# Reading a minibinder interface on a SUKH-3 protein

The target is a SUKH-3 domain-containing protein from Streptomyces boninensis.

Target sequence: MQKSGPGQRWSAETERRLREMGWYPGRSVPTAEWQRALQEHDEFEINPAAQHFLEEFGGLSVTLVLTDSIKPIRSEVSIDPTLAQWDQEIFDTLSRQAGAALYPLGMIYNRNSYLGMTPTGSVYEGMDEAHLLAETGDQALEKILDRNP

Starting binder: MEDEEELKEEYKEFRDLQRRVRREYLALLAKLGIDPNSPDARQILYDLGEISRRVRDYPRYRRRRRRRR

The two are predicted to dock like this:
Amino acid sequence: MQKSGPGQRWSAETERRLREMGWYPGRSVPTAEWQRALQEHDEFEINPAAQHFLEEFGGLSVTLVLTDSIKPIRSEVSIDPTLAQWDQEIFDTLSRQAGAALYPLGMIYNRNSYLGMTPTGSVYEGMDEAHLLAETGDQALEKILDRNP
Amino acid sequence: MEDEEELKEEYKEFRDLQRRVRREYLALLAKLGIDPNSPDARQILYDLGEISRRVRDYPRYRRRRRRRR
Repeated sequence: MQKSGPGQRWSAETERRLREMGWYPGRSVPTAEWQRALQEHDEFEINPAAQHFLEEFGGLSVTLVLTDSIKPIRSEVSIDPTLAQWDQEIFDTLSRQAGAALYPLGMIYNRNSYLGMTPTGSVYEGMDEAHLLAETGDQALEKILDRNP
Repeated sequence: MEDEEELKEEYKEFRDLQRRVRREYLALLAKLGIDPNSPDARQILYDLGEISRRVRDYPRYRRRRRRRR
């Protein structure tokens, strides 16, 4: 059974993938270098929700292999805010559409969509149009890492 | 102004070209009634991401190569 049990943050499948990526309960990594990189040529300002999310999940990546086709499809998921370096204009547009300043979290769909987090912790995805992915980082990870992207 | 600013502008031109190709492909799929998440349609879209990777990664690569000894 792949469903979340009482008191669990994710389905068993999603947690398994997170652990394979290097996540563990209590993980906390520094975020300062990513913040410096995004302020060298851009003007991103981190918010507390994004700070907490990146402390736990930042630096993790995985390439999902989608096998529902004749040829396997590789779909990279990368939680790395520096993927938005030099892309301030894209985030300005996505933030306007979302109605809140998005902080970069990384990219999904094999570099076809940015991820951004609002100050309330909602997660949006998009390249040209912002789409609400989930109301929380945990829910976003469930949707991204479930085997049906 | 630095040579890096010119490279940044060239990066943005390539990025925006890739985004335009992606937008036009998705628009064509919609006109043809093809689900963008269908296996073949998704493969082409994901290949575009892979082909663009080296250029799109340049800002991070350049920053890492600026390390001091």

All structures and binding effects here are model predictions, so experiments might show something different.

## The binder's helices and the target's charged surface

The first mutant carries E4K, R15H, Q43M and R60H. The way I see it, this is a large loss in predicted binding against the starting design, our reference. In the reference, binder R15 on helix 1 forms salt bridges with target D87 and E89 and hydrogen-bonds to the backbone of target W86. A shorter, mostly neutral histidine probably cannot do the same, but the mutant has no reliable pose and any of its mutations could contribute.

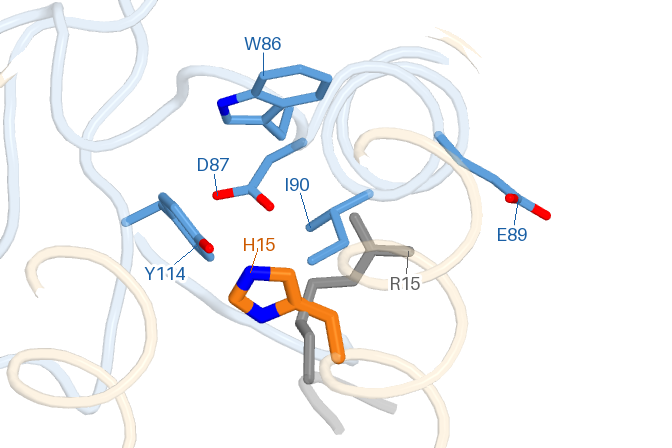
R15H beside target W86, D87, E89 and I90, with the old side chain gray, the new one orange and target residues blue. Throughout, dashed lines are the polar contacts of just the one model drawn; the text goes by what most predictions agree on, which may be fewer bonds.

Put simply, R53G with P59I should leave the binder sticking about as tightly as before. On helix 2, glycine gives up a salt bridge to target E76 and a hydrogen bond to target N110, but also removes a positive charge beside target R111, so the effects may cancel. Binder I59 rests against target W86, as proline did. The reference stays.

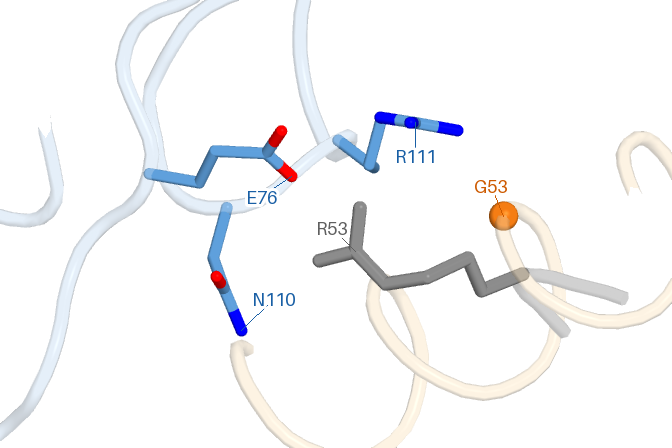
R53G near target E76, N110 and R111.

Predicted binding strength for the P39S and R56M mutant seems about level with the reference. Binder S39 still meets target S69. Methionine trades a salt bridge to target D87 and a hydrogen bond to target Y114 for packing against target L83, M107, R111 and Y114. This partly nonpolar patch apparently accepts either chemistry, and neither mutation is kept.

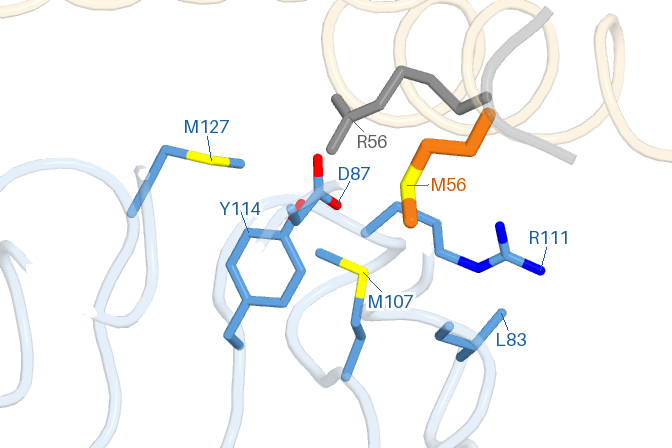
R56M among target L83, D87, M107, R111 and Y114.

For R23N, E50K and R66Q, the call is worse predicted binding. Binder R23 and R66 give up their salt bridges to target D128 and E40, respectively, while binder K50 settles against target N110. That packing plausibly fails to repay the lost charge pairs.

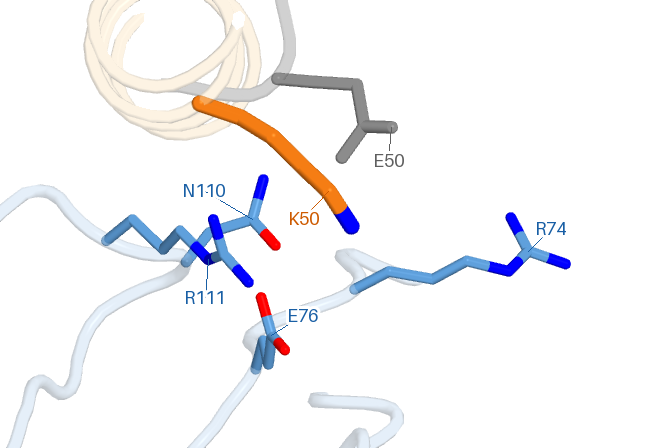
E50K near target R74, E76, N110 and R111.

## Helix 1 along target H41, D87 and D128

I read E4L with R19A as a large loss for predicted binding. With no dependable pose, we reason from the reference. There, binder E4 hydrogen-bonds to target H41, and binder R19 lies across target I90 and M127 while pairing with target D128. Leucine cannot make that hydrogen bond, and alanine has neither arginine's reach nor its charge.

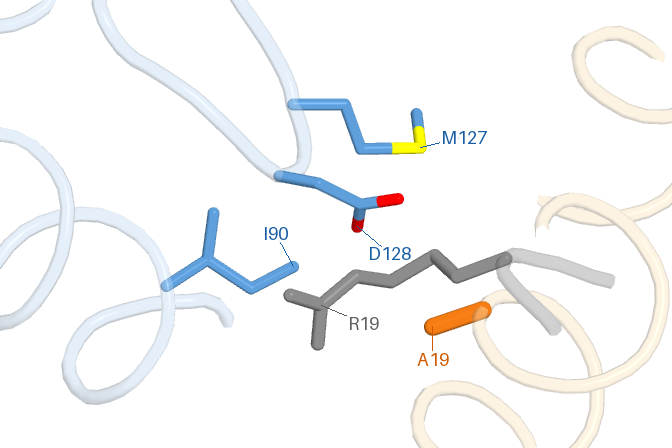
R19A beside target I90, M127 and D128.

In plain terms, Y11M, Q43I and R53N are expected to make the binder stick far less tightly. No convincing complex emerges. In the reference, binder Y11 leans on target W86 and hydrogen-bonds to target D87. Since binder R53 could be replaced earlier at little apparent cost, the missing tyrosine is a likelier cause, though this is not isolated.

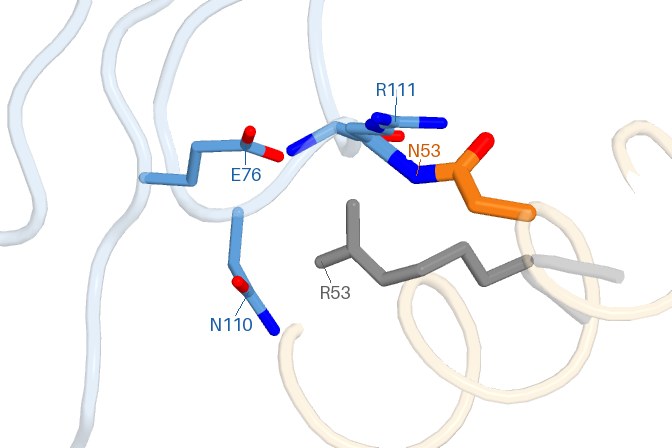
R53N near target E76, N110 and R111.

With E4S, R19Y, L45T and E50F, computed binding strength seems far lower than for the reference. The binder's placement is uncertain. Tyrosine cannot replace the salt bridge from binder R19 to target D128, which is one possible cause among several.

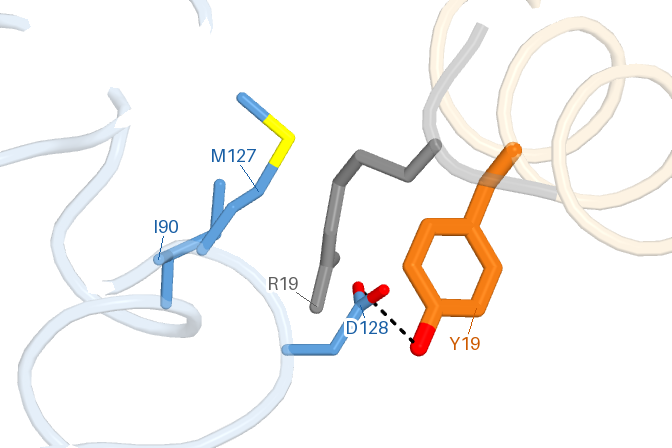
R19Y beside target I90, M127 and D128.

On K12E, R15W, R19K and E50A, the prediction's verdict is far worse. There is no trustworthy structure, but charge suggests a reason: binder position 12 turns negative where it paired with target E89, and position 15 loses the charge that engaged target D87 and E89. Whether lysine alone could serve at binder position 19 remains open.

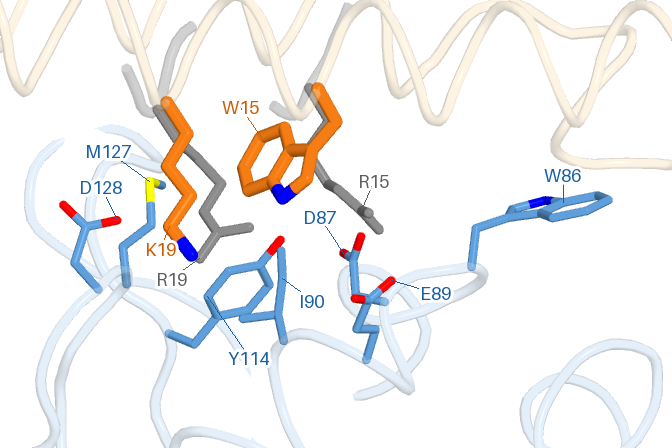
R15W and R19K with target W86, D87, E89, I90, M127 and D128.

## Around target W86 and N112

As I see it, K8R, Q18H, R42L and L45Y together are a gain for predicted binding. Binder R8 hydrogen-bonds to target H41 and lies against both it and target W86. Binder H18 hydrogen-bonds to target N112 and contacts target M127, where glutamine only grazed target R111. Binder Y45 keeps its backbone hydrogen bond to target N112 and adds packing there. These additions appear to outweigh losing the salt bridge from binder R42 to target D68. This mutant becomes the reference.

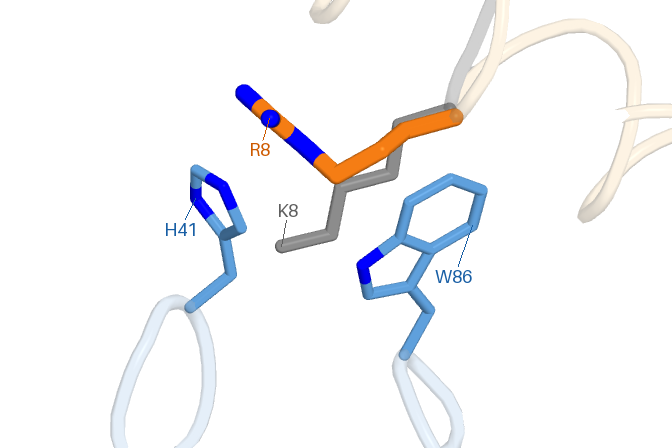
K8R beside target H41 and W86.

Put simply, E4Y with Q43Y makes the modelled binder stick less tightly. Binder Y4 keeps the hydrogen bond to target H41 and reaches target W86, while binder Y43 meets target K71 and I73 as glutamine did. However, binder R8 loses its hold on target H41, so the bulky ring at position 4 may be displacing a useful neighbour.

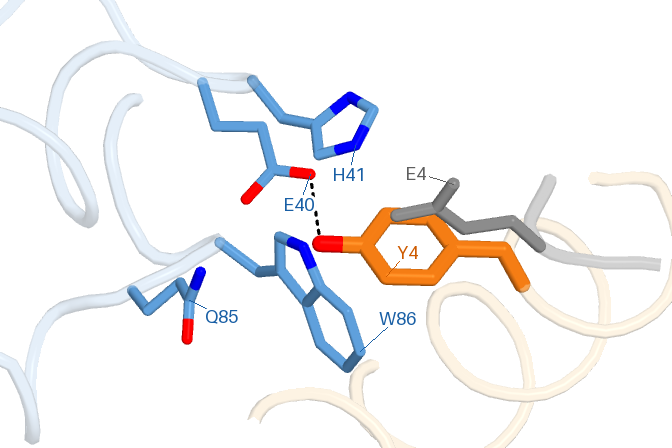
E4Y near target E40, H41, Q85 and W86.

Predicted binding for the Y11F, L48N and P59L mutant seems far weaker than for the reference. Phenylalanine keeps the ring of binder Y11 but lacks the hydroxyl that bonds to target D87. Alongside the Y11M mutant, this suggests that the hydroxyl matters, although the accompanying mutations and an unresolved pose leave doubt.

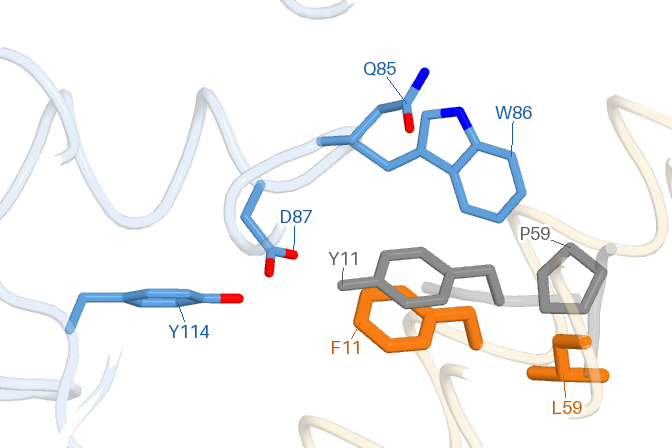
Y11F and P59L with target Q85, W86, D87 and Y114.

For E4R, Y45Q, L48Y and P59A, the computed call is worse. Binder R4 and A59 only brush target H41 and W86, respectively, and binder Q45 lacks the backbone hydrogen bond to target N112. The binder shifts, and its H18 lets go of target N112 and M127. The cost seems spread across the interface.

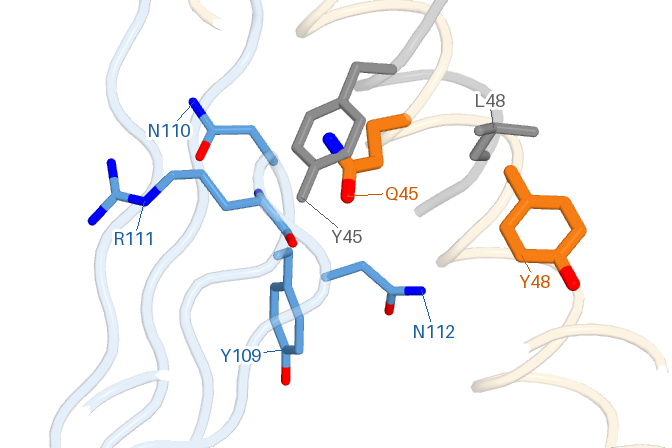
Y45Q and L48Y along target Y109, N110, R111 and N112.

To my eye, L7I, Y46G and E50N amount to a loss for predicted binding. Binder Y46 covered target I73, S75 and N110, whereas glycine scarcely reaches N110 and may also loosen the helix. The binder moves and its E4 leaves target H41. Closer packing of binder I7 on target W86 apparently does not compensate.

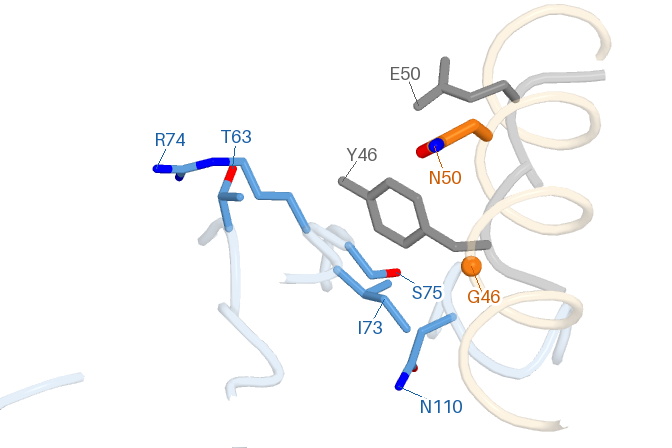
Y46G and E50N near target I73, R74, S75 and N110.

In short, K12F with L48I should leave the binder holding on much as before. Binder F12 keeps contact with target W86 but drops the salt bridge to target E89, so that bridge looks dispensable. Binder position 48 still only skims target N112. The reference is unchanged.

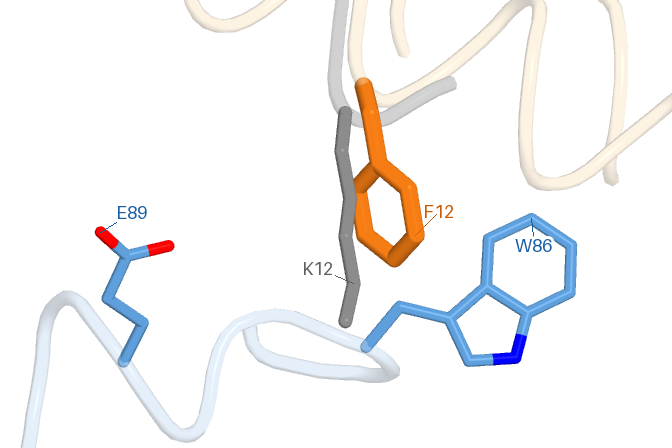
K12F beside target W86 and E89.

Modelled binding strength for the R22L and Y46L mutant seems higher than for the reference. Binder L22 gives up a salt bridge to target D128 and exchanges a hydrogen bond to target N112 for packing. Binder L46 keeps its backbone bond to target N110 and contacts target Y109 in place of I73. Nearby, binder Y45 reaches target Y109, and the backbone of binder G49 bonds to target N112. The smaller leucines may let this target loop seat more closely. Both enter the reference.

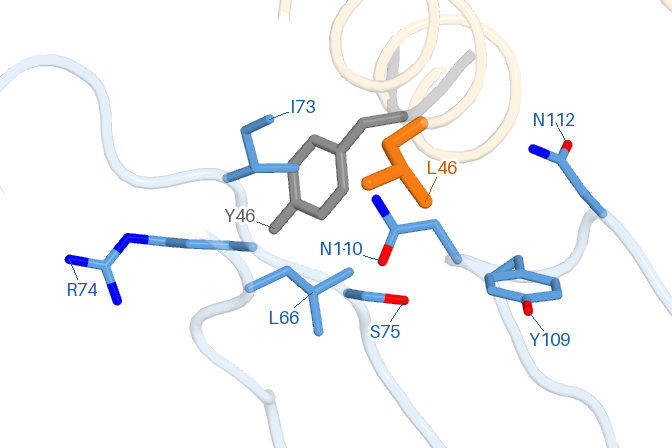
Y46L among target I73, S75, Y109, N110 and N112.

## The target loops bearing E40, H41 and D128

On R8G with R19P, the call is far worse predicted binding. The mutations remove the side chains that held target H41 and W86 at one end and target I90, M127 and D128 at the other. Glycine and proline also tend to destabilize helices, so helix 1 itself may suffer, though no reliable pose is available to check.

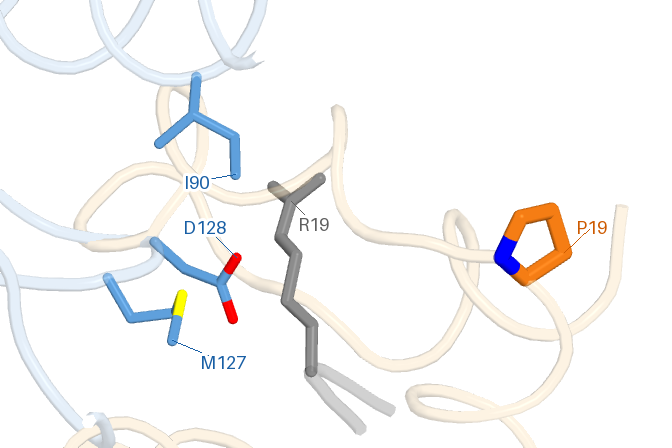
R19P, with the mutant laid onto the reference's pose, beside target I90, M127 and D128.

The way I see it, D35S, R53G and R63Y are a gain for predicted binding. Binder Y63 hydrogen-bonds to target E40 and rests on target W86, where arginine made only glancing contacts. Binder R60 gains hydrogen bonds to the backbone of target L83 and Q85. R53G again removes both attraction to target E76 and repulsion from target R111, and binder position 35 makes no lasting contact. Tyrosine is a plausible source of the gain, but it is never tested alone. All three mutations are kept.

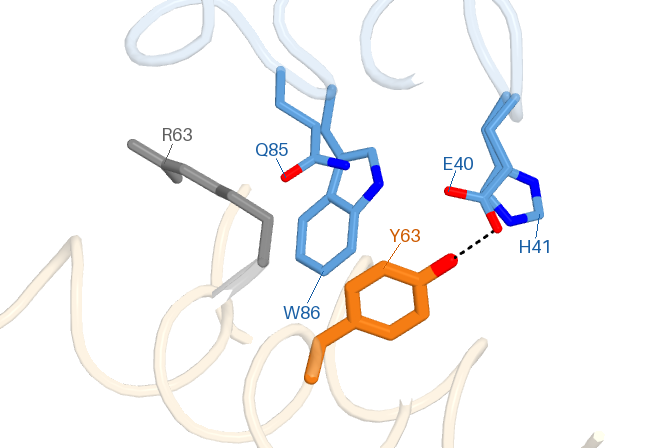
R63Y, with the old binder laid onto the new pose, near target E40, H41, Q85 and W86.

## The whole interface

This last mutant is the best design overall, with a confidently modelled interface and far better predicted binding than the start. It carries K8R, Q18H, R22L, D35S, R42L, L45Y, Y46L, R53G and R63Y.

Final binder: MEDEEELREEYKEFRDLHRRVLREYLALLAKLGISPNSPDALQIYLDLGEISGRVRDYPRYRYRRRRRR

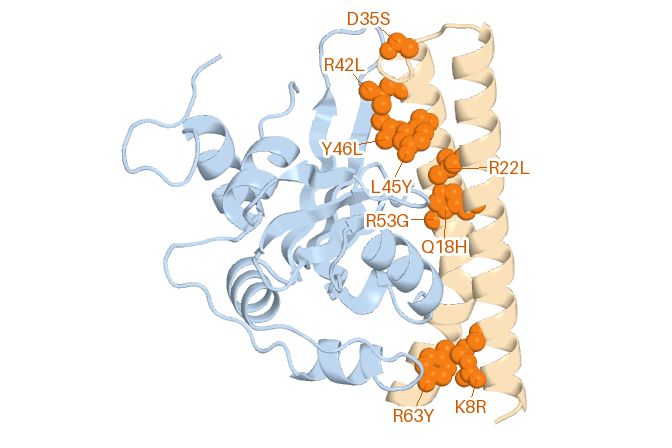
The final complex, with the target pale blue, the binder pale orange and side chains that differ from the start as orange spheres.

Because mutations always come in groups, each position's role is an inference. On binder helix 1, the predictions favor long, positive side chains facing the target's acids: R15 at target D87 and E89, and R19 and R23 at target D128. They also favor side chains able to hydrogen-bond, with binder R8 at target H41, Y11 at target D87 and H18 at target N112.

Around the target loop from Y109 to N112, they favor packing by binder L22, Y45 and L46, with backbone hydrogen bonds from positions 45, 46 and 49. Further along helix 2, the favored design pairs binder D57 with target R111, bonds R60 to the target backbone and sets Y63 against target E40 and W86. Binder positions 12, 53 and 56 appear able to do without their charge.

The predictions argue against stripping the arginines from binder positions 15 and 19, removing the hydroxyl at 11, crowding R8 with a ring at 4, cutting position 46 down to glycine, or placing proline within helix 1.